Editing a nanobody against citrate lyase holo-[acyl-carrier protein] synthase

The target was citrate lyase holo-[acyl-carrier protein] synthase from Fretibacterium sp. OH1220_COT-178, with this sequence: MALHIGPDEVGGDVGTQGLRRHPFRFSRNVPMANTMREILEAREARWLRRLELSRRGTVLTVTLNVPGPDKTAPHWVNAHRRLCAILECGLRPFGLRYRERNVAADGAEAHFVLGTDALKAKEIAVRFEEEHPAGRLVDADVMDASGRPVGRDVLGLPPRRCLCCGRPARDCAVLRAHPLEEVLARAEAILDVVWEGAGGGERRDG

The starting binder was a nanobody (VHH) of 112 residues: EVQLVESGGGLVQAGGSLRLSCVASGITVSRHLMAWYRQPPGNERDWVATIFGSTIGYADSVKGRFTVSRDNAKNTLYLQMNSLEPEDTATYYCWDAFKDIWGQGTLVTVSS

Here is the predicted structure of the unmutated complex.
Amino acid sequence: MALHIGPDEVGGDVGTQGLRRHPFRFSRNVPMANTMREILEAREARWLRRLELSRRGTVLTVTLNVPGPDKTAPHWVNAHRRLCAILECGLRPFGLRYRERNVAADGAEAHFVLGTDALKAKEIAVRFEEEHPAGRLVDADVMDASGRPVGRDVLGLPPRRCLCCGRPARDCAVLRAHPLEEVLARAEAILDVVWEGAGGGERRDG
Amino acid sequence: EVQLVESGGGLVQAGGSLRLSCVASGITVSRHLMAWYRQPPGNERDWVATIFGSTIGYADSVKGRFTVSRDNAKNTLYLQMNSLEPEDTATYYCWDAFKDIWGQGTLVTVSS
Repeated sequence: MALHIGPDEVGGDVGTQGLRRHPFRFSRNVPMANTMREILEAREARWLRRLELSRRGTVLTVTLNVPGPDKTAPHWVNAHRRLCAILECGLRPFGLRYRERNVAADGAEAHFVLGTDALKAKEIAVRFEEEHPAGRLVDADVMDASGRPVGRDVLGLPPRRCLCCGRPARDCAVLRAHPLEEVLARAEAILDVVWEGAGGGERRDG
Repeated sequence: EVQLVESGGGLVQAGGSLRLSCVASGITVSRHLMAWYRQPPGNERDWVATIFGSTIGYADSVKGRFTVSRDNAKNTLYLQMNSLEPEDTATYYCWDAFKDIWGQGTLVTVSS
């Protein structure tokens, strides 16, 4: 049963609230259905980790835009792992210095520290989001070495689009323009392409 | 089926040039993260170059000598290799990262 606890559904700029001068908190690993509080704490922890890592270079942070509160279901976590492995191979030429992957209340996340400048990193991030068949589910956020986020607007690009329509994704989430079931069904259909061509041993659910 | 077919390898004298081709079917090379790798005899595959959209990166050992390009109309990726050295002797592979598919490779032998 999907529990819709909070307002955040699809894509976008989740790090803006993390820019405030709040007391730092450790990220918590929550194994089952997560409260909105726990999800927001995980987002704050992610933001703080991005800031910490940015002292070492440009940070590319990869999450999946998982609709609803069940952000840690195995098929989402496993898809994130596979997409990050693909992206990591493509990042090697651009000075990959460090990587880590974690699963928290807001789902799986990966951080890549790059030697390339933030604009180049954002170009790569956006192209991956746009060109990979599952890229619409990918949120590849860039923070520069000064701890500043670099959005699509820096490249002169429009904001991310809704999975269900052509409006900006944030606008659809705020208006609750689509029922959660519709958004989830769309996201699940897109996710299935991650497993096309997987020949070896990786499974959607394993 | 996705298929990558390399060609253009052969024997060349040191200082010479070759252009390798990778013809793709079942994918659109301009939309995928593509790379060239090479495997010297008895060694592991080494990264040579990556192309993704307008973003291109090269291994230090080939910078300034090798150039990646593509022809979207022919769905073909190229590796122009200039100022070849005996150390460039290897089987060269193209790779589609999105599908994790390799070509069969094309052998380049650079004689002194």

The site was a largely helical surface of the target. It combined a stretch bearing Ile86, Cys89, Gly90, Pro93 and Phe94 with another bearing Ile124, Arg127, Phe128 and Glu131, followed by His132 in a loop. The nanobody met it with all three complementarity-determining regions (CDRs) and the framework residue Trp47. Residues are numbered sequentially along each chain, not by an antibody scheme.

Every structure and outcome here came from computational prediction and assessment of the interface, not from measurement. Each step edited the incumbent, meaning the best design up to that point, and was compared with it.

Step 1. Changing the binder's Thr50 to Tyr in CDR2 and Phe98 to Asn in CDR3 was predicted to be severely damaging. Thr50 had rested against the target's Pro93, while Phe98 had lain among its Ile86, Phe128, Glu131 and His132. The variant could not be placed reliably on the target. Tyr may have been too bulky and Asn too small and polar, but the blame could not be divided between them. The starting design remained the incumbent.

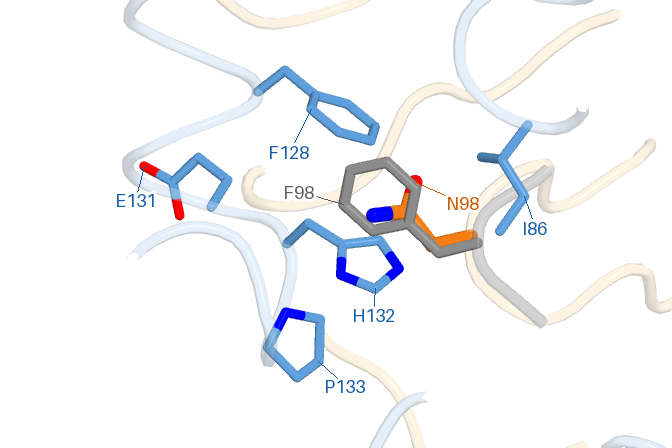
Phe98 to Asn, laid onto the earlier pose beside target Ile86, Phe128, Glu131 and His132, with the old side chain gray, the new one orange and target residues blue. In every panel, a dashed line is a polar contact in that particular model; the discussion ignores those that don't recur across predictions.

Step 2. Ser54 to Thr, in CDR2, was predicted to be tolerated, leaving binding about the same. Both side chains only grazed the target's Arg127, so the added methyl group probably had little to engage. The pose shifted and the binder's Asp100 formed a salt bridge with the target's Arg82, but this brought no net benefit. The edit was not kept.

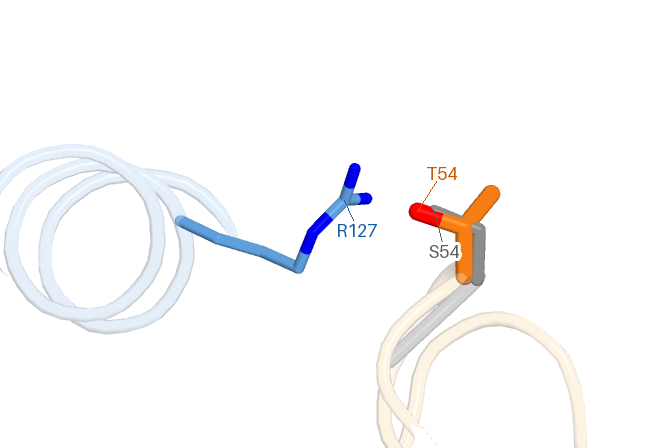
Ser54 to Thr near target Arg127, with the old binder laid onto the new pose.

Step 3. Phe98 to Tyr was predicted to impair binding sharply. The edit added only a hydroxyl to the ring that had contacted the target's Ile86, Phe128, Glu131 and His132, yet no trustworthy pose emerged. A buried hydroxyl needs both room and a hydrogen-bonding partner, and this spot may have lacked either. Phe98 stayed.

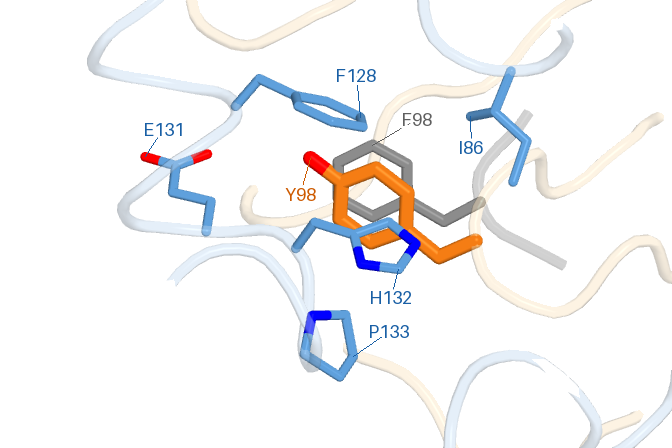
Phe98 to Tyr among target Ile86, Phe128, Glu131 and His132.

Step 4. Thr50 to Asp was predicted to be highly damaging. Thr had leaned on the nonpolar ring of the target's Pro93, whereas with Asp the modelled complex became too uncertain to interpret. A carboxylate is costly to strip of water and gains little from a proline, which suggested a preference for an uncharged side chain here. Thr50 was retained.

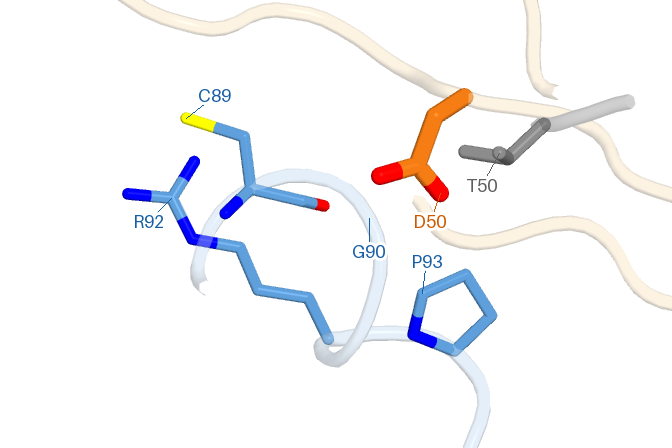
Thr50 to Asp beside target Cys89, Gly90, Arg92 and Pro93.

Step 5. Leu33 to Ile, in CDR1, was predicted to improve binding. Leu had contacted the target's Gly90, and in a shifted pose Ile reached Ile86, Cys89 and Phe128 as well. The two residues are the same size, but Ile branches nearer the backbone, a shape that apparently suited the surface around the glycine better. Elsewhere, the binder's Trp47, Trp95 and Trp102 picked up the target's Arg92, Leu3 and Met1, respectively, while the binder's Thr55 lost the target's Ile124. This variant became the incumbent.

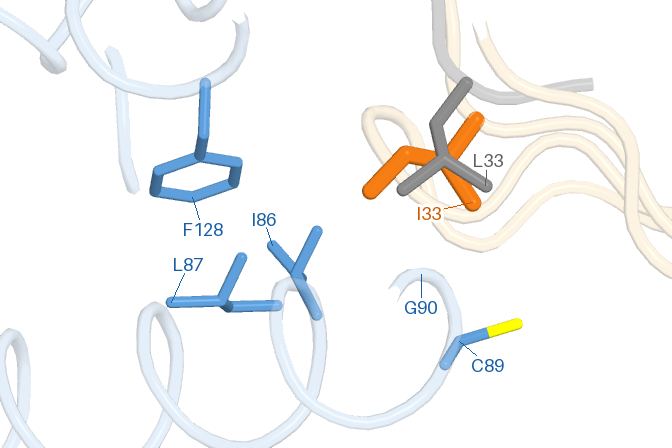
Leu33 to Ile against target Ile86, Cys89, Gly90 and Phe128.

Step 6. For Phe52 to Ile, in CDR2, the prediction was a major impairment of binding. In the incumbent, Phe52 spanned the target's Ile124, Arg127 and Phe128, but the Ile variant found no dependable placement. A flat aromatic ring can cover nonpolar groups and lie along an arginine side chain, so hydrophobicity alone was probably not enough. The edit was discarded.

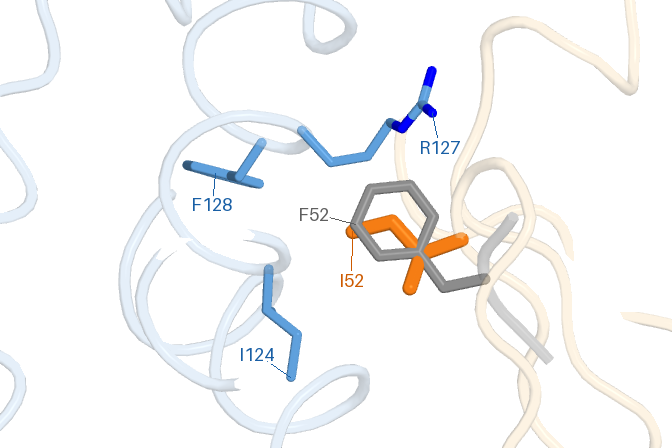
Phe52 to Ile facing target Ile124, Arg127 and Phe128.

Step 7. Ala97 to Pro, in CDR3, was predicted to be very damaging. Ala had brushed the target's Ile86 and Cys89. Pro pressed more closely on Cys89, but the pose moved. The binder's Arg31 gave up its packing and salt bridge with the target's Glu131 and made a hydrogen bond involving backbone to the target's Arg127. The binder's Ile33 lost the target's Ile86, although its Tyr37 and Phe52 gained the target's Cys89 and Phe94, respectively. The extra bulk or backbone rigidity of Pro may have forced a poorer overall fit, and Ala97 was kept.

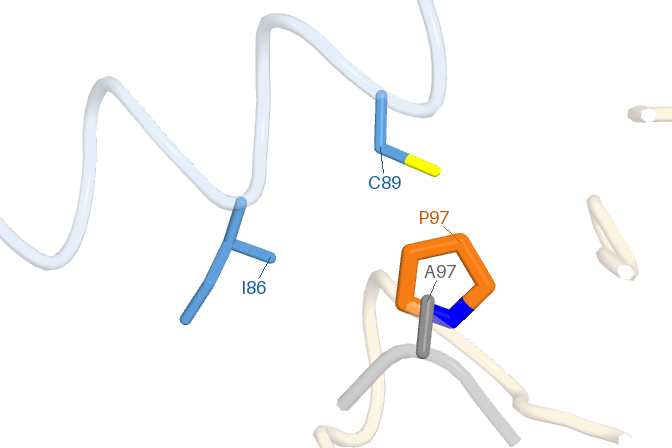
Ala97 to Pro next to target Ile86 and Cys89.

Step 8. Ile33 to Tyr was predicted to impair binding greatly. Ile had nestled against the target's Ile86, Cys89, Gly90 and Phe128, and Tyr left no credible complex. Taken with the earlier move from Leu to Ile, this suggested a confined space suited to a compact aliphatic group, with little room for a long ring and its hydroxyl. Ile33 stayed.

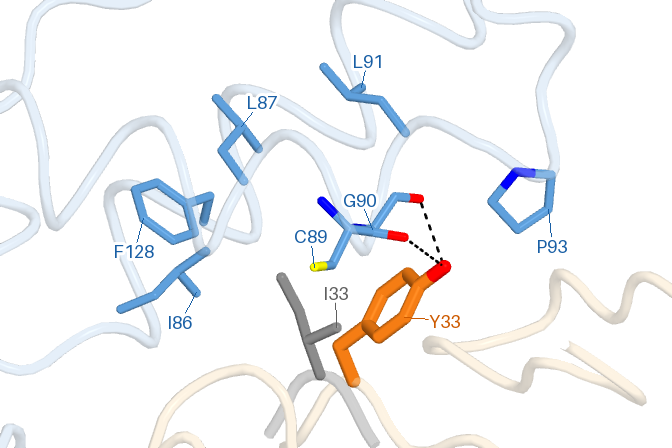
Ile33 to Tyr beside target Ile86, Cys89, Gly90 and Phe128.

Step 9. Ile56 to Met in CDR2, together with Ala97 to Tyr in CDR3, was predicted to be strongly damaging. Ile56 had only skimmed the target's Pro93, and Ala97 its Ile86 and Cys89. The variant's position on the target was unresolved. Crowding at position 97 would agree with the Pro result, but Met56 was never tested alone, so neither edit could be singled out. Both were dropped.

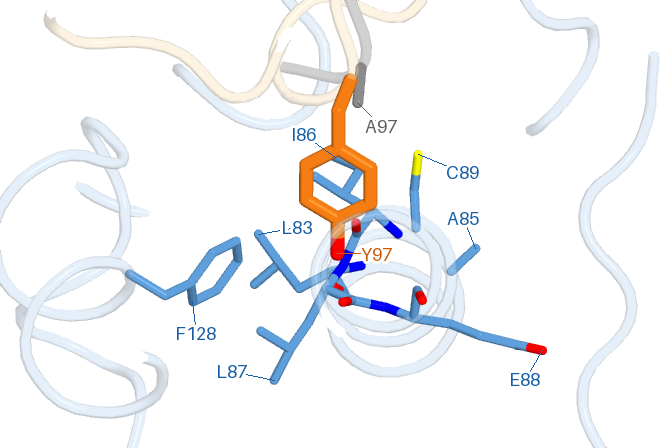
Ala97 to Tyr, laid onto the earlier pose near target Ala85, Ile86, Glu88 and Cys89.

Step 10. With Phe98 to Leu, binding was predicted to be badly impaired. Leu offered a nonpolar replacement for the ring among the target's Ile86, Phe128, Glu131 and His132, but gave no reliable pose. Since Tyr had also fared poorly, this spot seemed to require both the breadth of an aromatic ring and an unsubstituted edge. The incumbent was unchanged.

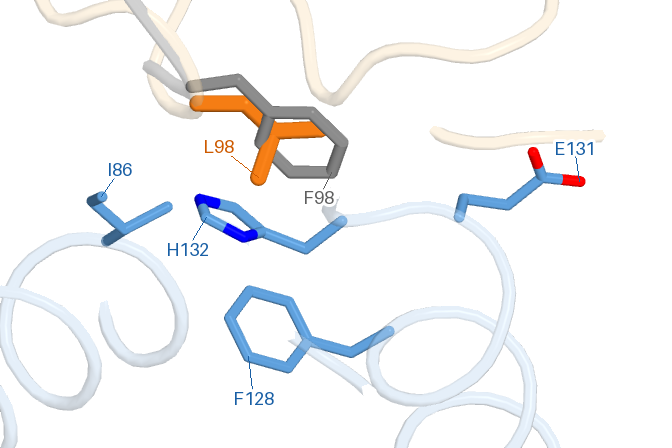
Phe98 to Leu, laid onto the earlier pose among target Ile86, Phe128, Glu131 and His132.

Step 11. Gly57 to Thr, at the end of CDR2, was predicted to be severely damaging. Gly had lain just within reach of the target's Pro93, and Thr made firmer contact as the pose shifted. The binder's Arg31 left the target's Glu131, breaking their salt bridge, and approached the similarly charged Arg127 of the target. The binder's His32 reached the target's Glu131, while the binder's Ile33 traded the target's Ile86 for Phe94. The new side chain may have wedged the nanobody into a less favorable position, and it was not kept.

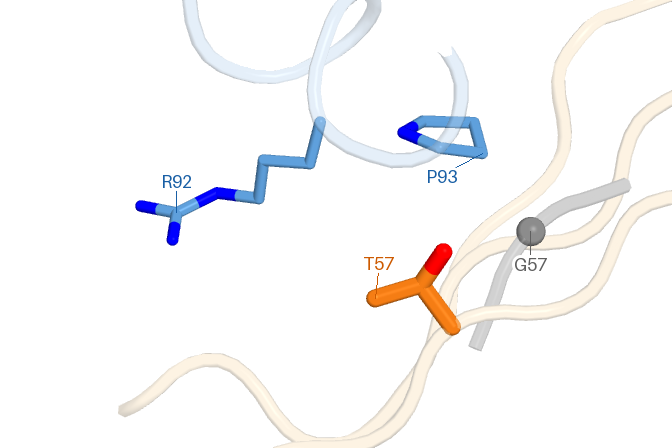
Gly57 to Thr beside target Arg92 and Pro93.

Step 12. Gly57 to Arg was predicted to impair binding heavily. Where Gly had made glancing contact with the target's Pro93, Arg yielded no convincing arrangement. Repulsion from the target's nearby Arg92 was possible, but neutral Thr had also been damaging. Lack of space, or a need for the backbone flexibility of glycine, would better explain both results. Gly57 remained.

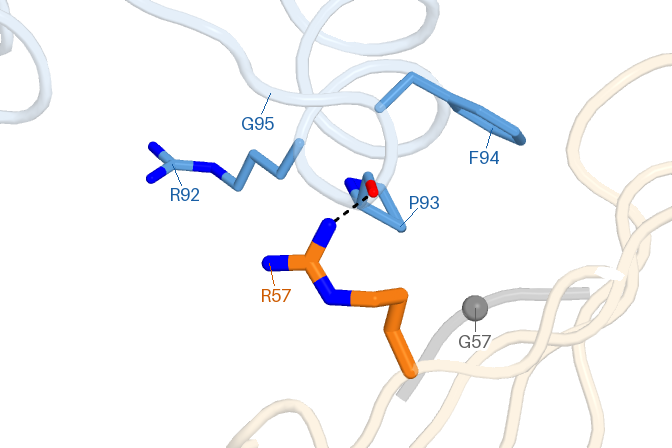
Gly57 to Arg near target Arg92, Pro93 and Phe94.

Step 13. Phe52 to Gly was predicted to be extremely damaging. The edit removed the whole side chain that had covered the target's Ile124, Arg127 and Phe128, and the complex could no longer be modelled with confidence. Alongside the Ile result, this pointed to the broad ring as an anchor for CDR2. Phe52 was retained.

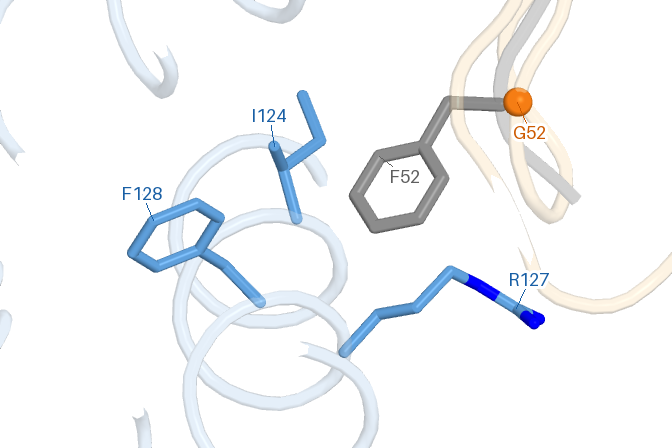
Phe52 to Gly, laid onto the earlier pose opposite target Ile124, Arg127 and Phe128.

Step 14. Asp100 to Asn, in CDR3, was predicted to be highly advantageous. Asp had made only marginal contact with the target's Arg82 and Gly199, whereas Asn settled against its Ile5. The binder's Thr55 regained the target's Ile124, and the binder's Trp95 and Trp102 released the target's Leu3 and Met1. Asn keeps roughly the shape of Asp without the charge, so the gain may have come from removing a poorly paired carboxylate, though the contacts did not fully explain its size. This variant became the incumbent.

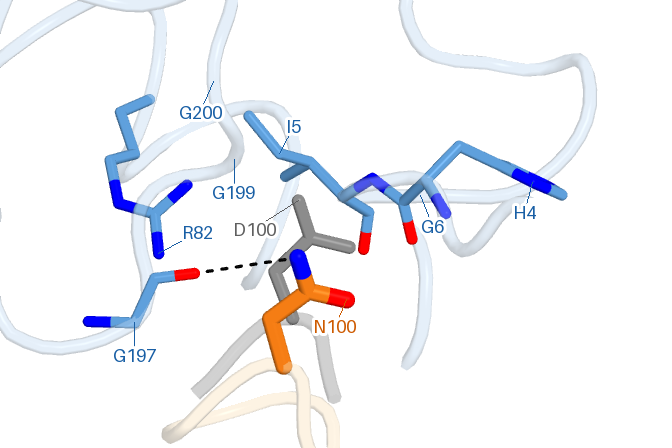
Asp100 to Asn near target Ile5, Arg82 and Gly199.

Step 15. Trp95 to Phe and Asn100 to Ile, both in CDR3, were together predicted to improve binding. Trp95 had contacted the target's Gly6, Pro7 and Cys89, while the smaller Phe only brushed Cys89. Position 100 moved from the target's Ile5 to its Ile86, a plausible hydrophobic match for Ile, although neither edit could be credited alone. The binder's Ile33 lost the target's Ile86, and the salt bridge between the binder's Arg31 and the target's Glu131 disappeared. Those losses were therefore unlikely to be the whole explanation for steps 7 and 11. Both edits were kept.

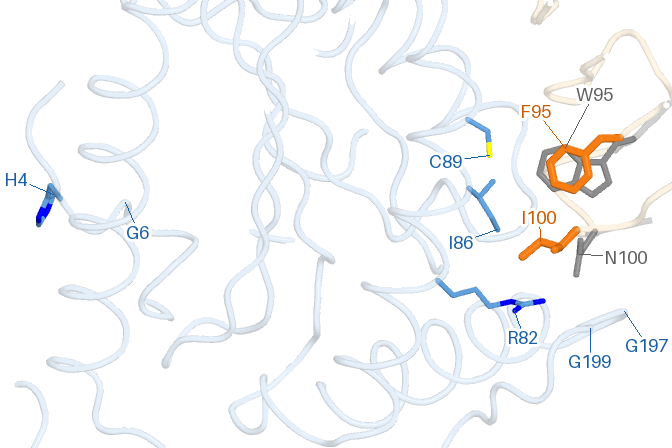
Trp95 to Phe and Asn100 to Ile near target Gly6, Arg82, Ile86 and Cys89.

The best design overall carried Leu33 to Ile, Trp95 to Phe and Asp100 to Ile, the last by way of Asn. It had a confidently modelled interface and was predicted to bind far better than the start. Its sequence was: EVQLVESGGGLVQAGGSLRLSCVASGITVSRHIMAWYRQPPGNERDWVATIFGSTIGYADSVKGRFTVSRDNAKNTLYLQMNSLEPEDTATYYCFDAFKIIWGQGTLVTVSS

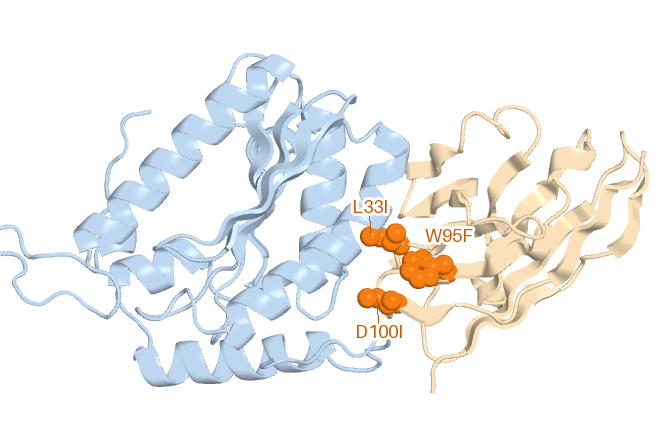
The whole final complex, with the target pale blue, the binder pale orange and side chains that differ from the start shown as orange spheres.

For this target, the predictions favored a mostly nonpolar, closely fitted interface anchored by the binder's Phe52 and Phe98. Phe52 covered the target's Ile124, Arg127 and Phe128, and Phe98 sat among its Ile86, Phe128, Glu131 and His132. Compact, branched Ile was preferred at binder position 33, over the target's Gly90. Binder position 100 did better uncharged, with Ile reaching the target's Ile86 in the design that also carried Phe95. Small residues were favored at the binder's Thr50 and Gly57, facing the target's Pro93, and at its Ala97, facing the target's Cys89. In supporting roles, the binder's Arg31, Trp47 and Thr55 lay against the target's Glu131, Arg92 and Phe94, respectively.

The predictions argued against replacing either anchoring Phe, even conservatively, and against Tyr at binder position 33, Asp at 50 or 100, and added bulk at 57 or 97. Shape appeared to matter more than salt bridges, and a closer local contact was no help when it came with a poorer overall fit.